# Shaping a minibinder against dihydrodipicolinate reductase

The starting design is an 82-residue minibinder that rests its strands and loops against dihydrodipicolinate reductase from Rhodobacterales. All structures and binding effects here are computed predictions, not measurements.

Target sequence: MPRRTAILPSAFAGLLLGLIGPTAPASAEEFTTLTSRDSFVSLIEGRELRRLGIRLTVTPDGRITGRAFGTAVSGAWNWDGSYFCRDLFFGDEDLGFNCQQVELSGRTLRFTSDQGTGDFADLTLR

Starting design: ENYGDIEMEIIEEIKDEEYPDIPIYKVKIIFRGKTFYGYFAPGAGFVVKFEKNEELRKAILKYLEENYPDVDVDNVDFLNLR

A model of the two together, with the target as the first chain:
Amino acid sequence: MPRRTAILPSAFAGLLLGLIGPTAPASAEEFTTLTSRDSFVSLIEGRELRRLGIRLTVTPDGRITGRAFGTAVSGAWNWDGSYFCRDLFFGDEDLGFNCQQVELSGRTLRFTSDQGTGDFADLTLR
Amino acid sequence: ENYGDIEMEIIEEIKDEEYPDIPIYKVKIIFRGKTFYGYFAPGAGFVVKFEKNEELRKAILKYLEENYPDVDVDNVDFLNLR
């Protein structure tokens, strides 16, 4: 009973157990790091970034708007070197500045805080 | 005793219209005498908190392991809003 019948049988048991922590994009999902502003803009322009409870719009003019868990989100971003750097407010609460590594897999953007060393959040392009 | 000694209080339930069957709870967490606020969707295995705090993260995972057996604590998706 091949649970998936591809080449997967030779490695998938380890992959299932290896989903803890930073399953590198190259191991479980193919993530590609975005290193340019233009590549990022081409993905987000005209779309929303979504996950459960979150709807954000990141616009080419450097704005972030939307809602998270019923609360208005606002902010600004810029691409600095290889990173998405942003300031955010959750309602009136200042969430601060952070520069993030951005990776793409399919329609999913992965934002990893602290220039790729911190926690990550996945948001789906819609 | 374990760091899993969180007190968690559900303050509010929030619905996402796209996922109407998945409740999202606004929660108040008391941990080591400090109060933290966040959002918790146990059916989706995900937690949102406003403060980067590794001890709190570990305590939340312990709490989930003890109280939500259907959640795979090794795959909990933490979203830090800060």

Residues belong to the binder unless called the target's. I14, I24, Y39, F46 and V48 surround target F69, while Y19, I22, I24 and F46 cover target L52. Y39, F50 and L81 meet target F90. Salt bridges join D16 to target R55, E18 to target R50, R55 and R126, D77 to target R51, and R82 to target E93.

Each variant is made from, and compared with, the working design, the best so far. Substitutions carry forward only when predicted binding improves.

## The central strands and the acidic loop

Problem: What happens with F46D in strand 4 and D74S in a loop?

Solution: Predicted binding is essentially unchanged. Position 46 gives up packing against target L52 and F69 for a salt bridge with target R51, and K49 gains one with target E93. These gains may offset the lost ring. Position 74 has no lasting contact either way.

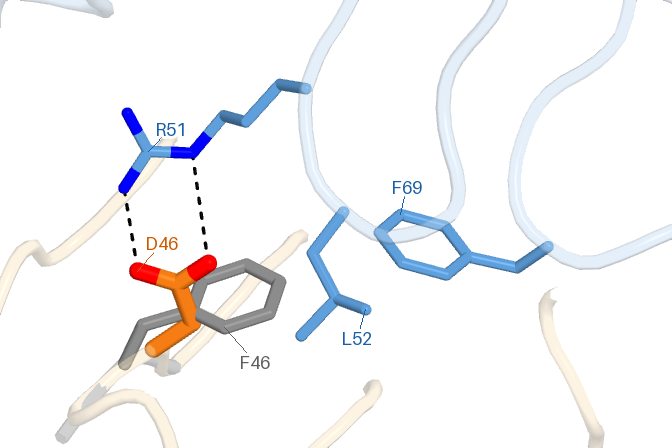
F46D beside target R51, L52 and F69, with the old side chain gray, the new one orange and target residues blue. Throughout, dashed lines are the polar contacts of just the one model drawn; the text counts only contacts that most of the models share.

Problem: How do the loop substitutions E18R and N75Y fare?

Solution: They reduce predicted binding. R18 hydrogen-bonds to the target backbone, but puts positive charge beside target R50 and R55, where glutamate forms salt bridges. Repulsion is a likely cost. The binder shifts and D16 loses its bridge too, while position 75 stays off the target.

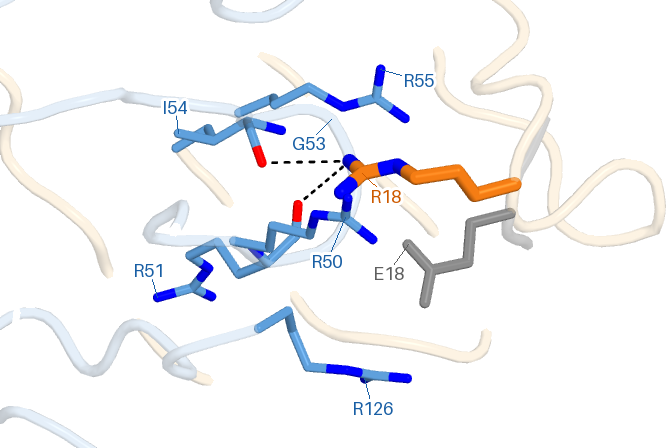
E18R among target R50, R55 and R126.

Problem: What about D16L and E18Y, together in one loop?

Solution: Predicted binding is reduced. L16 lies against target L52 and G53, and Y18 against target R55, but the loop's salt bridges and its hydrogen bond to target G53 disappear as the pose moves. Packing seems a poor replacement for charge pairing here.

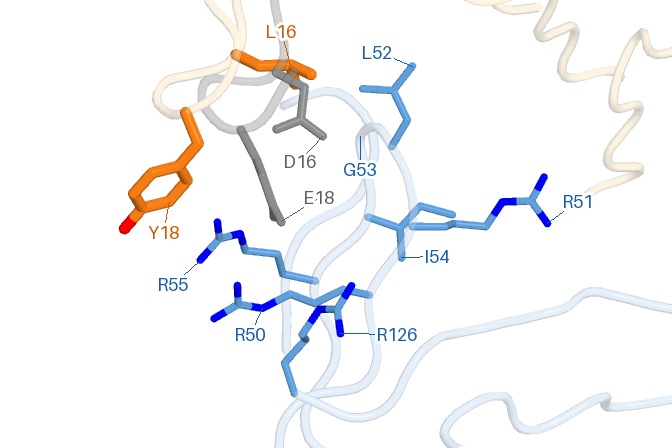
D16L and E18Y near target R50, L52, G53, R55 and R126.

Problem: What follows from Y39F in strand 3 and F46L in strand 4?

Solution: Predicted binding improves, and this variant becomes the working design. Without the hydroxyl, F39 still meets target F69 and F90. The smaller L46 keeps target F69 but releases target L52, and L79 now reaches target F69 too. The fit around that ring may be closer, though neither substitution is tested alone.

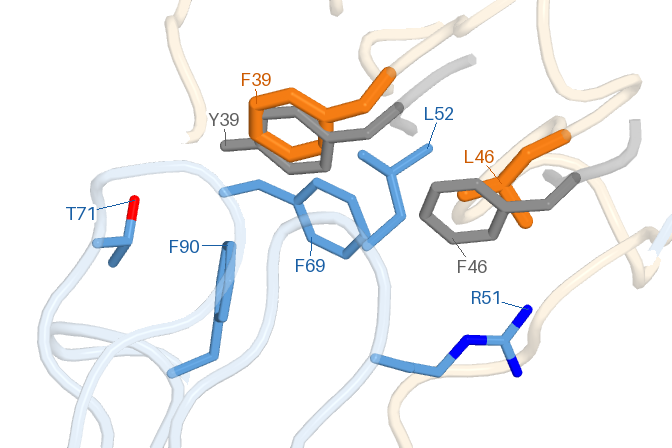
Y39F and F46L with target L52, F69 and F90.

Problem: Does I24F in strand 2, with D74E, make a difference?

Solution: The pair reduces predicted binding. F24 keeps target F69 but trades target L52 for G53, and D16 also loses target L52. Despite gains elsewhere, the ring may fit less well than isoleucine. E74 makes no lasting contact.

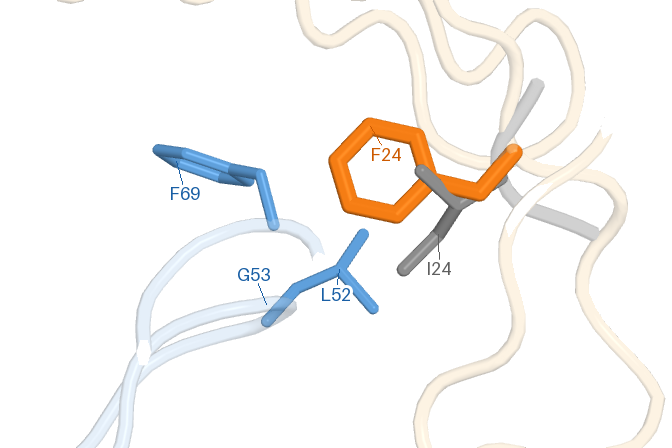
I24F beside target L52, G53 and F69.

Problem: How does the design respond to L46Q and N75I?

Solution: Predicted binding is reduced. Q46 hydrogen-bonds to target R51, but the binder shifts, and both position 46 and L79 leave target F69. The new bond apparently does not repay that loss. I75 finds no partner.

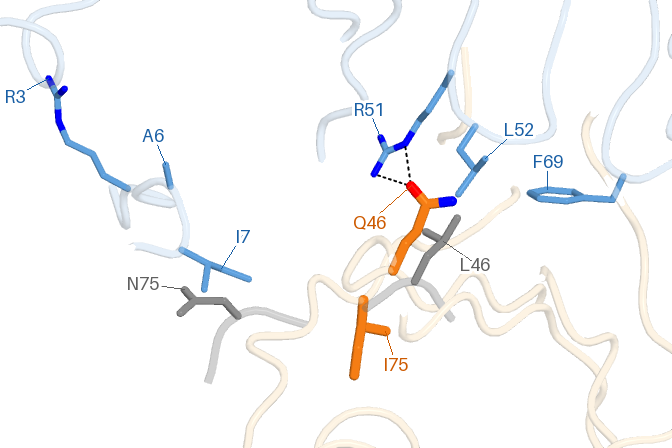
L46Q and N75I with target residues including R51, L52 and F69.

## Around the target's arginines and hydrophobic loops

Problem: What comes of D77F in strand 5 and R82G at the chain's end?

Solution: Predicted binding is greatly reduced. In an altered pose, F77 lies against target I54 and A121, and the salt bridge to target R51 is gone. G82, lacking a side chain, only grazes target L95, where arginine packs. Either loss could matter.

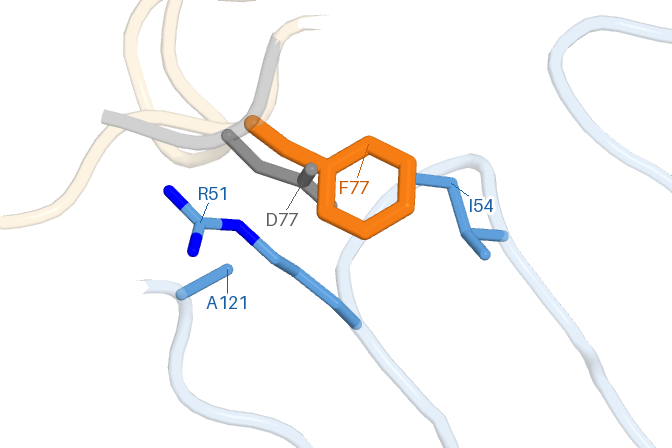
D77F near target R51, I54 and A121, with the two designs overlaid.

Problem: Where do E18W and L46T lead?

Solution: They reduce predicted binding. W18 rests on target R50 and R126 but cannot pair with their charges, and the small, polar T46 loses target F69. The binder moves, with E17 replacing D16 as partner to target R55. Lost charge and lost packing probably share the cost.

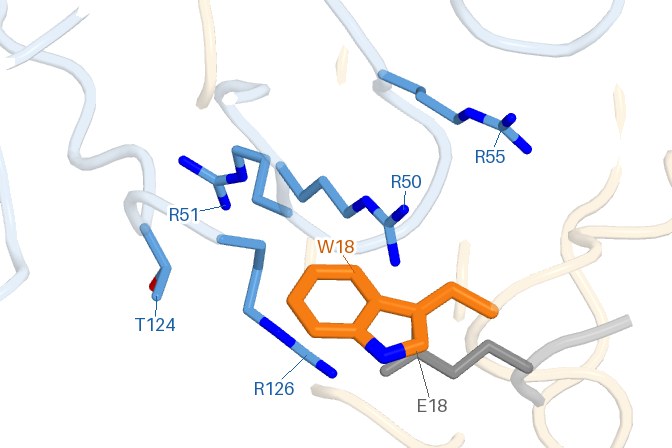
E18W among target R50, R55 and R126.

Problem: What is the effect of D16Y with V48D in strand 4?

Solution: Predicted binding is sharply reduced, and no reliable pose emerges. The old contacts suggest why: tyrosine cannot keep D16's salt bridge to target R55, and aspartate puts charge where V48 meets the nonpolar target F69.

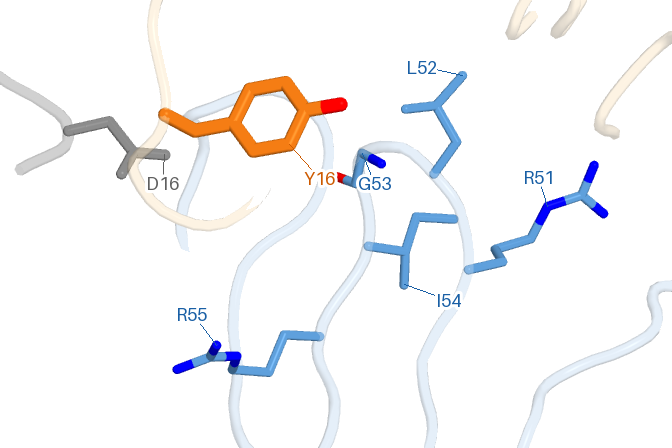
D16Y with target L52, G53 and R55.

Problem: How do A41K in strand 3 and D77L fare?

Solution: The reduction in predicted binding is large, and the binder cannot be placed with confidence. Leucine cannot form D77's bridge to target R51. Lysine may also be too long and charged for a spot where alanine just brushes target L52.

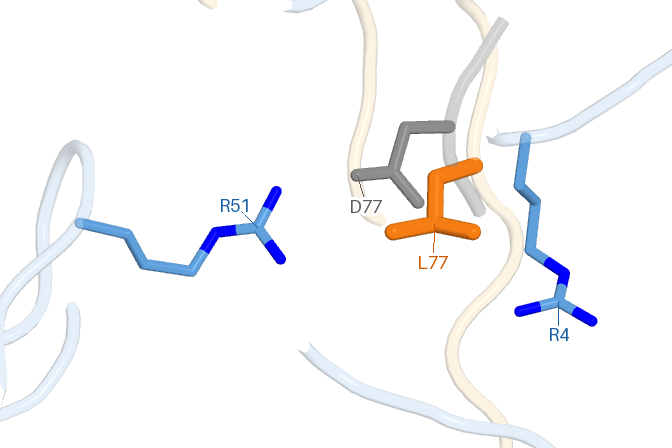
D77L near target R4 and R51, with the two designs overlaid.

Problem: What do the loop substitutions A44M and D74L do?

Solution: They greatly reduce predicted binding. M44 packs against target L52, which alanine hardly reaches, but the binder shifts and L46 and V48 lose target F69. The longer side chain may lever strand 4 away. L74 makes no lasting contact.

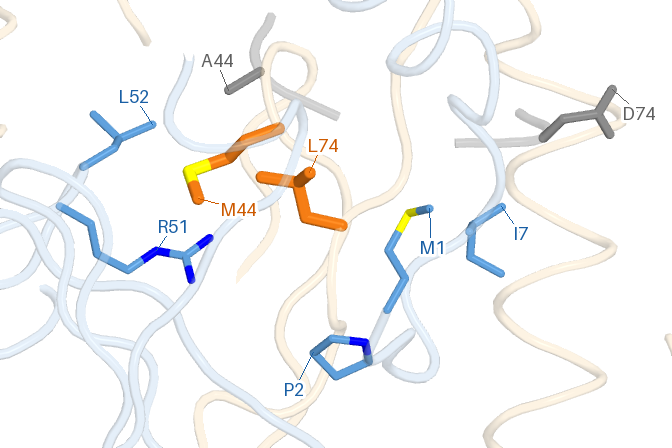
A44M and D74L with target residues including I7, R51 and L52.

Problem: Does anything change with L46I and N75D?

Solution: Predicted binding is reduced. I46 contacts target L52 instead of target F69, which L79 also loses, while D75 stays off the target. Isoleucine branches nearer the backbone than leucine, so shape may matter even between similarly hydrophobic residues.

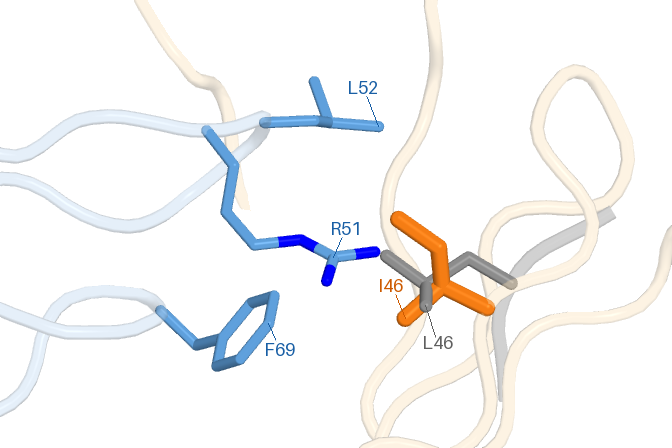
L46I beside target R51, L52 and F69.

Problem: What happens when D16P accompanies D77A?

Solution: Predicted binding is greatly reduced. Removing these acids breaks their bridges to target R55 and R51. In the shifted pose, E18 also loses target R50 and R126, and I14 leaves target F69. Proline may add to the damage by constraining the loop.

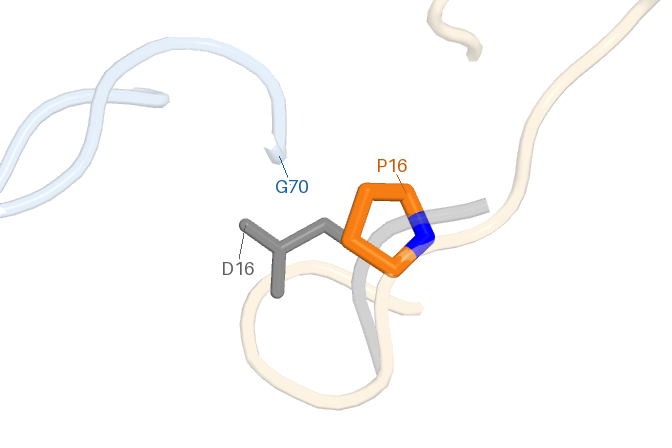
D16P near target G70, with the two designs overlaid.

## The rim and the strands beside it

Problem: How do the loop substitutions K52R and N75E turn out?

Solution: Predicted binding is improved, and both join the working design. R52 forms a salt bridge with target D119, whereas lysine has no lasting contact. F50 gains target E93 and L95, and D77 bridges to target R4. Arginine's reach plausibly helps, though E75 could contribute without touching the target.

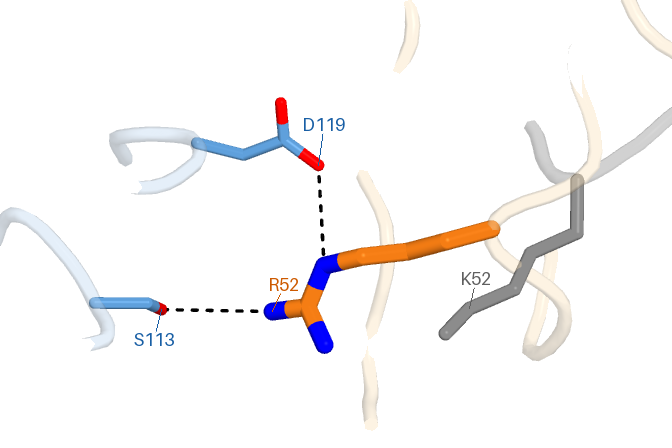
K52R near target S113 and D119.

Problem: What about reverting with F39Y while adding D77E?

Solution: Predicted binding stays about the same. Y39 still meets target F69 and F90, and E77 keeps the bridge to target R51 while losing target R4. Either ring and either acid seem acceptable, hinting that F46L matters more than Y39F in the earlier pair.

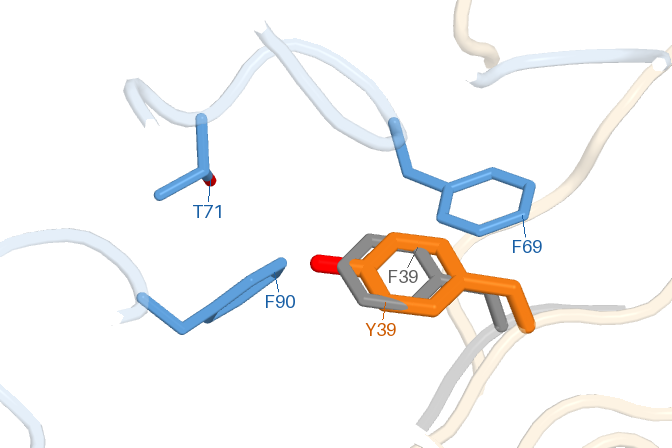
F39Y beside target F69, T71 and F90.

Problem: What results from K49L in strand 4 and D70E in a loop?

Solution: Predicted binding improves, so the working design takes both. Neither position holds a target contact before or after, leaving no direct explanation. Elsewhere, R57 gains a bridge to target D119 and L79 meets target A121, while D77 lets go of target R4.

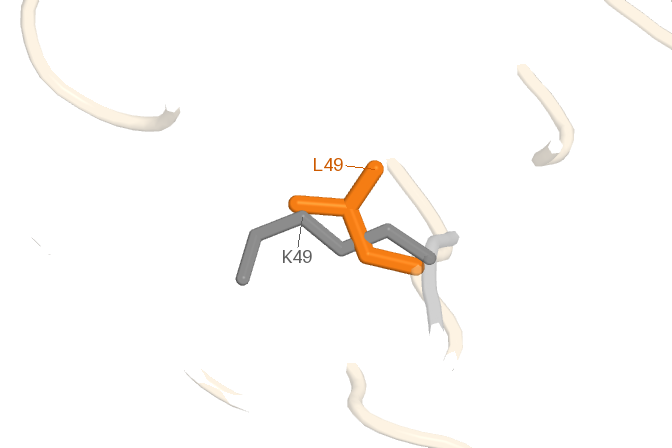
K49L, with no target residue close enough to draw.

Problem: What do R57L in helix 1 and L81A near the chain's end do?

Solution: They leave predicted binding roughly unchanged. L57 loses the bridge to target D119, and A81 loses target F90 and only skims target L95. These contacts appear dispensable, perhaps because R52 still serves target D119 and N80 now packs there.

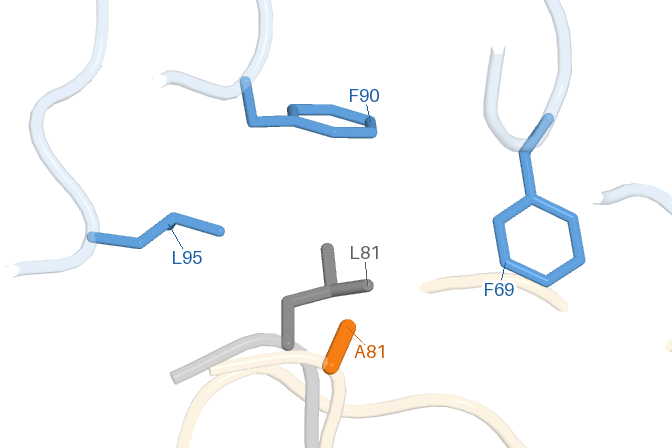
L81A with target F69, F90 and L95.

Problem: How does a variant with I24W and E75Y fare?

Solution: Its predicted binding is greatly reduced, with no dependable pose. I24 fits against target L52 and F69, where tryptophan is probably too bulky, consistent with the phenylalanine variant. E75 has no lasting contact to lose, but an effect from its substitution cannot be excluded.

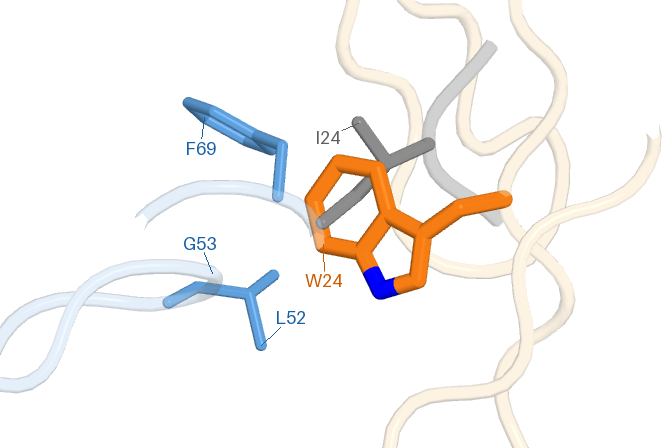
I24W with target L52, G53 and F69.

Problem: What follows from K28R in strand 2 and the reversion R52K?

Solution: Predicted binding is essentially unchanged. Position 28 stays off the target, and K52 now packs and pairs with target D119 just as arginine does. In this setting, either positive side chain seems to serve.

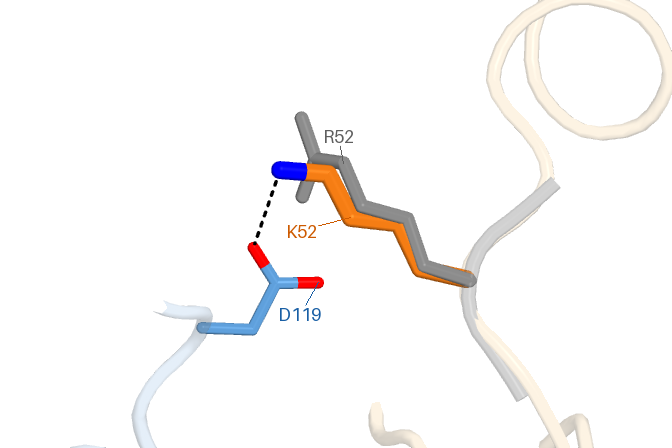
R52K beside target D119.

## The whole interface

The best design carries Y39F, F46L, K49L, K52R, D70E and N75E. Its predicted binding is greatly improved over the start, and its interface is modelled with confidence.

Final design: ENYGDIEMEIIEEIKDEEYPDIPIYKVKIIFRGKTFYGFFAPGAGLVVLFERNEELRKAILKYLEENYPEVDVDEVDFLNLR

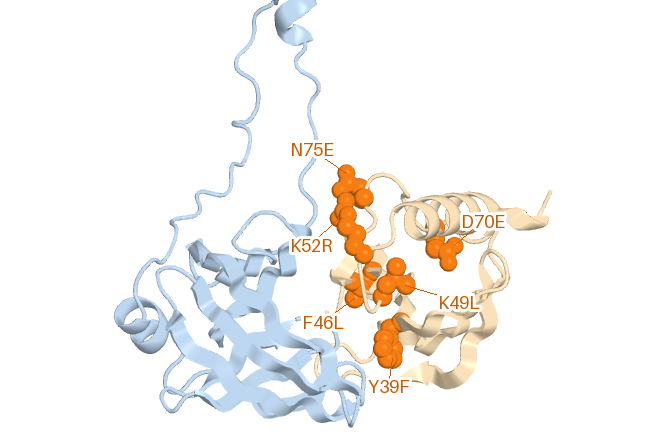
The final complex, with the target pale blue, the binder pale orange and side chains that differ from the start as orange spheres.

The predictions favor a fitted hydrophobic surface around target F69, built from I14, I24, L46, V48, L79 and phenylalanine or tyrosine at 39. Y19, I22 and I24 cover target L52, and F50 covers target F90 and L95. Leucine appears the best fit at 46, although an acid there can trade the starting ring's packing for a salt bridge.

Around this center, they favor complementary charges: D16 and E18 facing the target's R50, R55 and R126 cluster, either acid at 77 facing target R51, and arginine or lysine at 52 facing target D119. R57 and L81 look less important, while L49 and E70 help as a pair without direct contact.

Most substitutions are judged only in pairs, but the pattern argues against removing or reversing the interface acids, adding bulk at 24, 41 or 44, or placing charge at 48. A new contact seldom improves predicted binding if it comes with lost packing around target F69.